Biochemist: Which surface of the target does this nanobody cover? The target is archaeal ribonuclease P protein component 4: MPNYKKIAKRIAKSRIHYLFERATKTFPENRELANKYVDLARLYAQRVRIKIPKEWKRRICHKCKKFLYPSVNCRIRMQSRKGKGSHVSITCLDCGNVNRYYIKI

The starting nanobody is: QWQLVESGGGLVQAGGSLRLSCTASGFTGFILLIGWYRQTAGNEREWVAFIYDGGGTVYADSVKGRFTISRDNAKNTVYLQMNSLKPEDTAVYYCAALDWMGDELSWGQGTPVTVSS

Structural biologist: It covers a hydrophobic patch on the target's strands, including I76, M78, V88 and I90, a charged helical stretch from K54 to R59, and loops around P70 and K104. Numbering is sequential along each chain, with no antibody scheme. The structures are predicted, and every effect on binding is judged from those models rather than measured.

Biochemist: How does the first round go, with Y52->Q in CDR2 and E104->Q in CDR3?

Structural biologist: The calculation strongly disfavors it. Originally, binder Y52 rests against target I76 and R77 and hydrogen-bonds to the M78 backbone, while binder E104 touches target K104. The variant cannot be placed reliably, and neither change can be blamed separately.

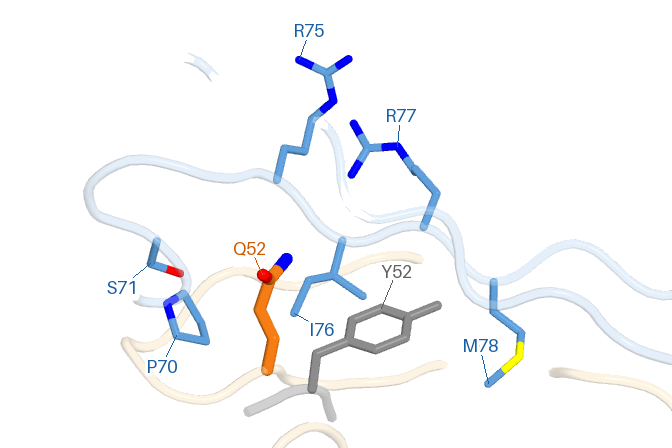
Y52->Q near target I76, R77 and M78, with the old side chain gray, the new one orange and target residues blue. The close-ups each come from a single predicted structure, whose polar contacts are dashed; the text goes by what most predictions agree on, which may be fewer bonds.

Biochemist: What about Y52->D?

Structural biologist: That is favored and becomes the incumbent, the design that further changes build on. Aspartate gives up target R77 and M78 but keeps I76, reaches P70 and hydrogen-bonds to S71. The binder's G56 backbone also bonds to S71, and its V58 meets target R77. The shorter side chain may let CDR2 settle against the target's loop.

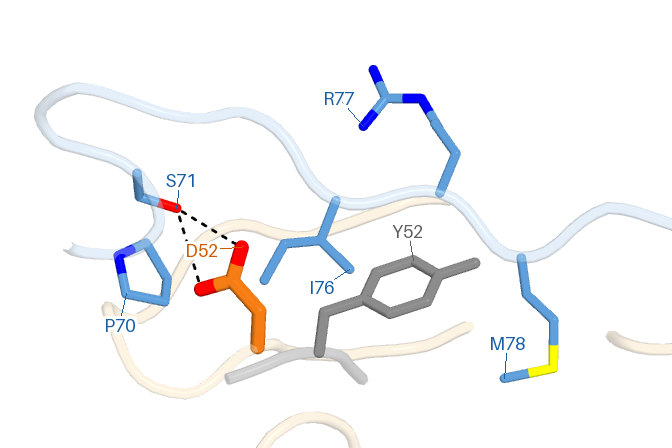
Y52->D with target P70, S71, I76, R77 and M78.

Biochemist: And G55->H, also in CDR2?

Structural biologist: It is heavily disfavored. The glycine only grazes target S71, and the histidine variant has no dependable pose, so the contacts leave this unexplained.

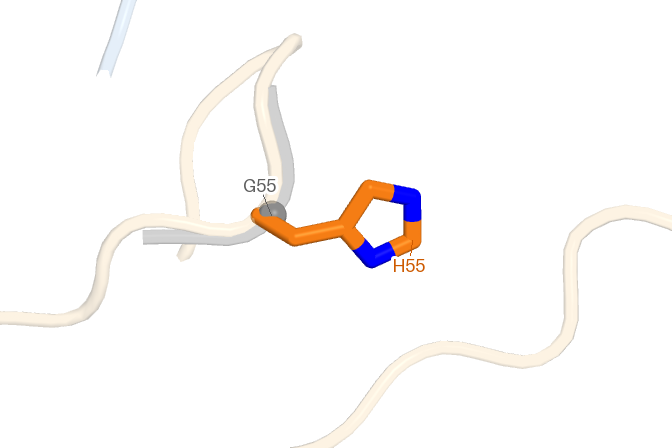
G55->H, with no target residue near enough to draw.

Biochemist: What does M101->G do in CDR3?

Structural biologist: The calculation strongly favors it, and it joins D52 in the incumbent. Methionine lies against target E55, whereas glycine merely brushes K54, E55 and R58. No added contact explains the gain; perhaps the loop fits the helix better with less bulk or a freer backbone.

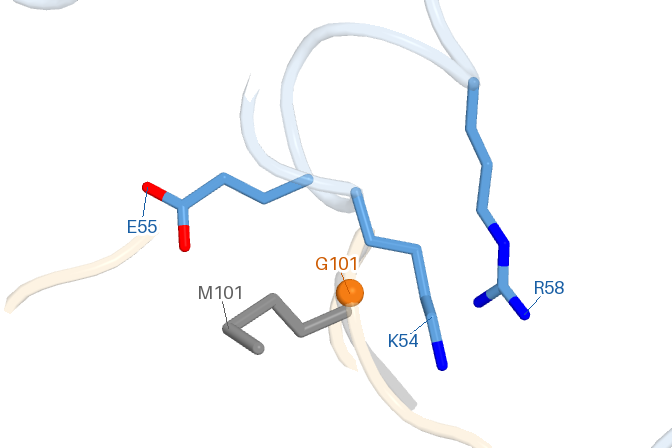
M101->G beside target K54, E55 and R58.

Biochemist: Suppose the charge is reversed with D52->R?

Structural biologist: The result is about level, so D52 stays. Arginine keeps contact with target I76 and hydrogen-bonds to its backbone, while both bonds to target S71 disappear. One set of interactions seems to substitute for the other.

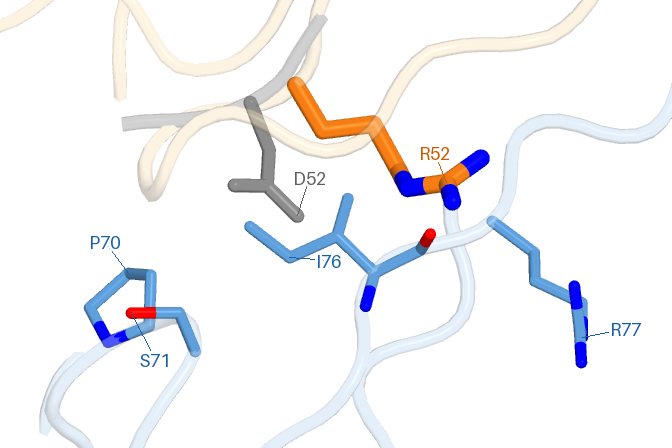
D52->R among target P70, S71, I76 and R77.

Biochemist: How does W100->Y fare in CDR3?

Structural biologist: The calculation is indifferent, and tryptophan remains. Tyrosine retains target E55, R59 and P70 and the backbone hydrogen bond to R58, but loses packing against R58 and I90. A smaller aromatic ring apparently suffices.

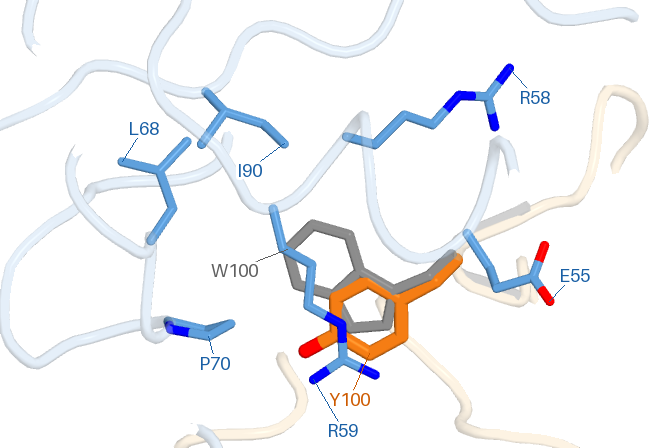
W100->Y with target E55, R58, R59, P70 and I90.

Biochemist: And G56->I in CDR2 with L98->D in CDR3?

Structural biologist: That pair is sharply disfavored. In the incumbent, the G56 backbone bonds to target S71 and L98 leans on target I103. No trustworthy pose emerges for the variant. Crowding CDR2 or putting a charge beside isoleucine could each be responsible.

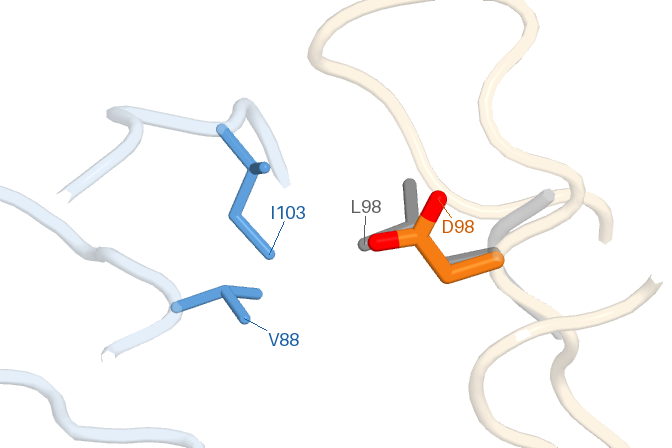
L98->D near target V88 and I103, with the variant laid onto the incumbent's pose.

Biochemist: What happens with G54->L in CDR2?

Structural biologist: It is disfavored by a wide margin. The glycine sits at the fringe of target P70 and S71, and leucine leaves the complex without a reliable arrangement. The loop may need glycine's small size or flexibility.

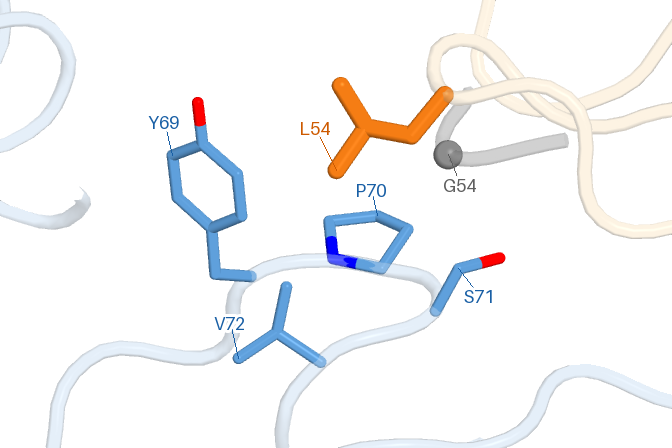
G54->L beside target Y69, P70, S71 and V72.

Biochemist: And L105->H, toward the end of CDR3?

Structural biologist: The calculation strongly disfavors that too. Leucine contacts target I105, and its backbone pairs with that of target K104. The variant's placement is uncertain, but a polar ring plausibly suits this hydrophobic spot poorly.

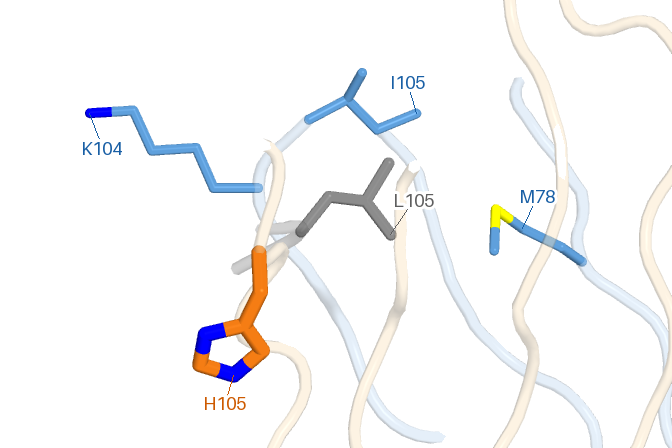
L105->H near target M78, K104 and I105, with the variant overlaid on the incumbent's pose.

Biochemist: What about F50->S in CDR2 with D103->T in CDR3?

Structural biologist: Together they are heavily disfavored. Serine nearly loses the contact that phenylalanine makes with target M78. Threonine keeps the backbone pairing with target K104 but forfeits salt bridges to K54 and R58. This round alone cannot separate those losses.

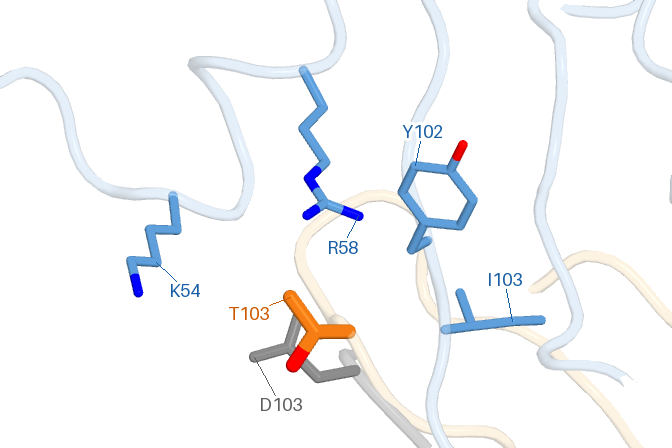
D103->T with target K54, R58, Y102 and I103.

Biochemist: How is G55->A judged?

Structural biologist: As roughly a tie, so glycine stays. Either residue only skims target S71. Since alanine is tolerated and histidine is not, the limit may be size.

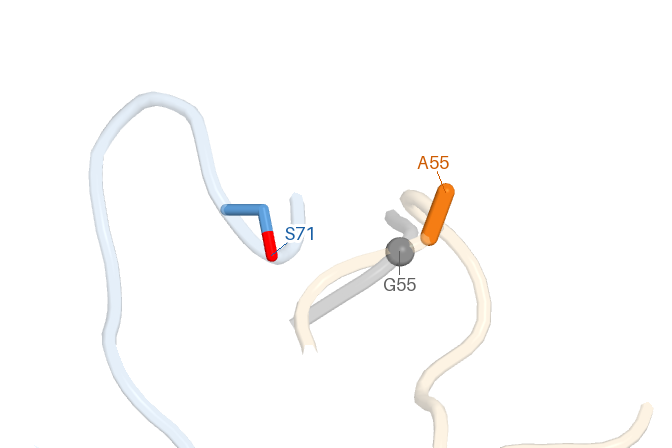
G55->A next to target S71.

Biochemist: And D103->S by itself?

Structural biologist: It is neither favored nor disfavored, and the incumbent keeps aspartate. Serine loses the salt bridges to target K54 and R58 but preserves the backbone bond to K104, while binder L98 picks up target V88. The bridges therefore look dispensable. That casts suspicion on F50->S in the earlier pair, although threonine need not behave like serine.

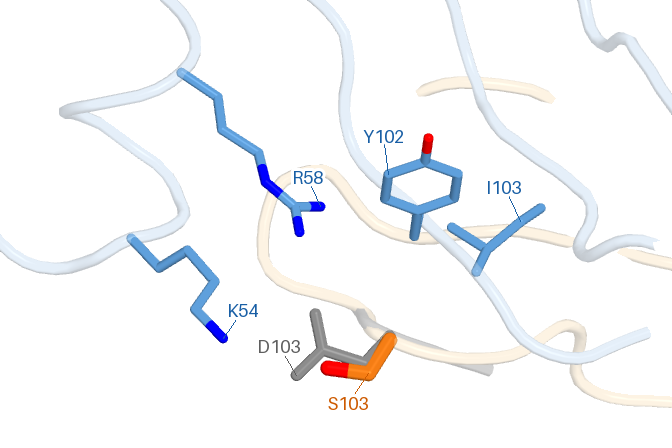
D103->S with target K54, R58, Y102 and I103.

Biochemist: What comes of combining G54->Y and W100->Y?

Structural biologist: The combination is strongly disfavored. No credible pose shows what becomes of the light touch of binder G54 on target P70 and S71, or of W100's broad contacts. Because W100->Y alone is neutral, bulk at position 54 is the likelier cause, consistent with the leucine result.

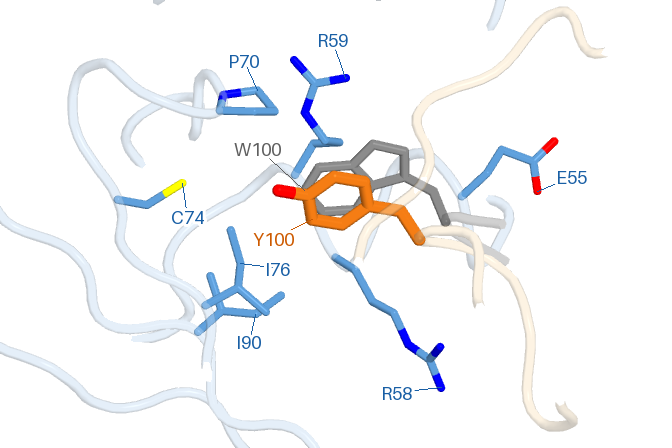
W100->Y amid target E55, R58, R59, P70, I76 and I90.

Biochemist: And G102->Y in the binder's CDR3?

Structural biologist: The calculation disfavors it. The backbone hydrogen bond to target R58 survives, and the ring adds no contact. The cost is not evident at the interface and might lie in the loop's conformation.

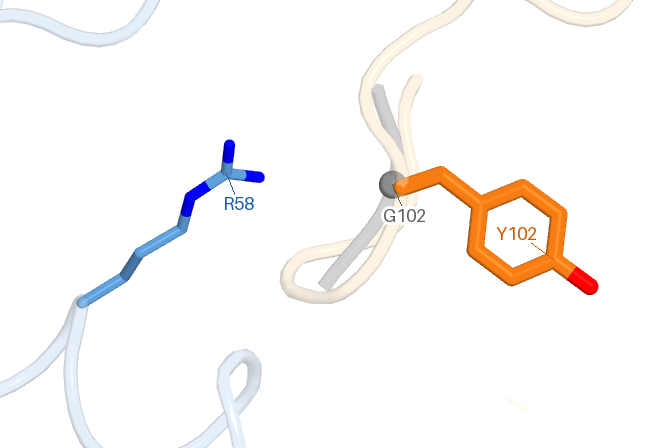
G102->Y beside target R58.

Biochemist: How about L32->F in CDR1?

Structural biologist: It comes out strongly disfavored. Leucine touches target I76, and phenylalanine extends to V88 and I90 as well. However, binder D53 loses target P70, and binder V58 loses target R77. The larger ring may gain its packing by displacing CDR2.

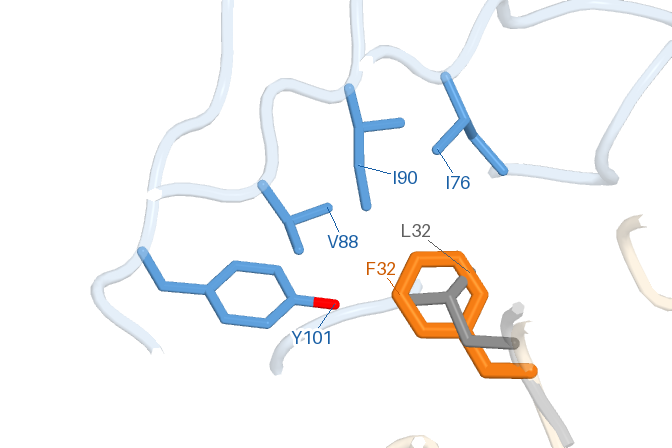
L32->F against target I76, V88, I90 and Y101.

Biochemist: What about D52->Y with V58->D, both in CDR2?

Structural biologist: The calculation favors the pair, and both enter the incumbent. Tyrosine, the starting residue, again lies against target I76 and R77 and bonds to the M78 backbone, while the bonds to S71 go. Binder position 58 trades packing on target R77 for a salt bridge with R81. Binder L32 also regains target V88, and W100 regains target I76. Since aspartate outranks tyrosine in the earlier comparison at position 52, the new bridge is a plausible contributor, but no variant isolates it.

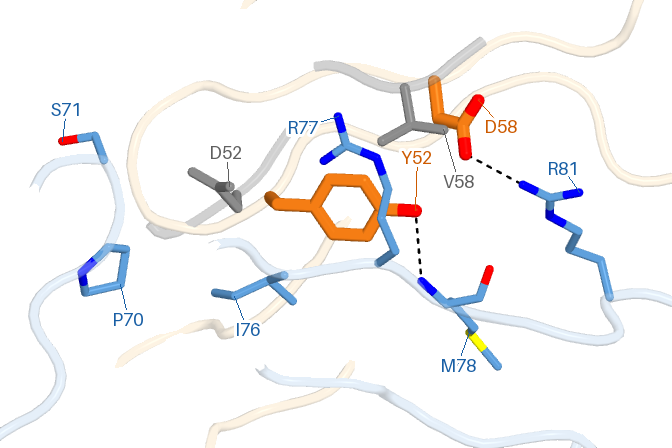
D52->Y and V58->D with target S71, I76, R77, M78 and R81.

Biochemist: Which design ranks highest overall?

Structural biologist: That incumbent, which differs from the start by M101->G and V58->D and is strongly favored over it. Its sequence is: QWQLVESGGGLVQAGGSLRLSCTASGFTGFILLIGWYRQTAGNEREWVAFIYDGGGTDYADSVKGRFTISRDNAKNTVYLQMNSLKPEDTAVYYCAALDWGGDELSWGQGTPVTVSS

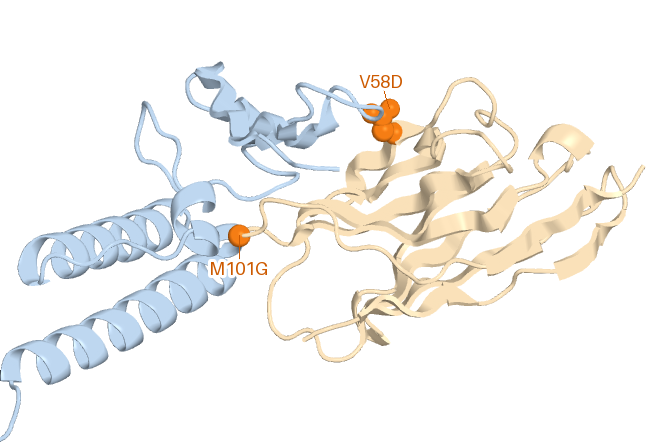
The whole final complex, target pale blue and binder pale orange, with the changes V58->D and M101->G as orange spheres.

Biochemist: So what does this target want from a binder?

Structural biologist: The predictions favor hydrophobic cover for its strands and terminal loop: binder L32 on target I76 and V88, L33 and F50 on target M78, and L98 and L105 around target I103 and I105. An aromatic at binder position 100, tryptophan or tyrosine, spans the helix and target P70, with glycine preferred to methionine at 101. Backbone hydrogen bonds tie CDR3 to target R58 and K104.

Charge preferences are looser. Binder position 103 accepts aspartate or serine, and 52 accepts aspartate or arginine, though the top design pairs Y52 with an aspartate at 58 facing target R81. The predictions argue against bulky residues at binder positions 54, 55 and 102, phenylalanine at 32 and histidine at 105. Polar replacements for F50 and L98 are also suspect, though that evidence comes only from paired changes.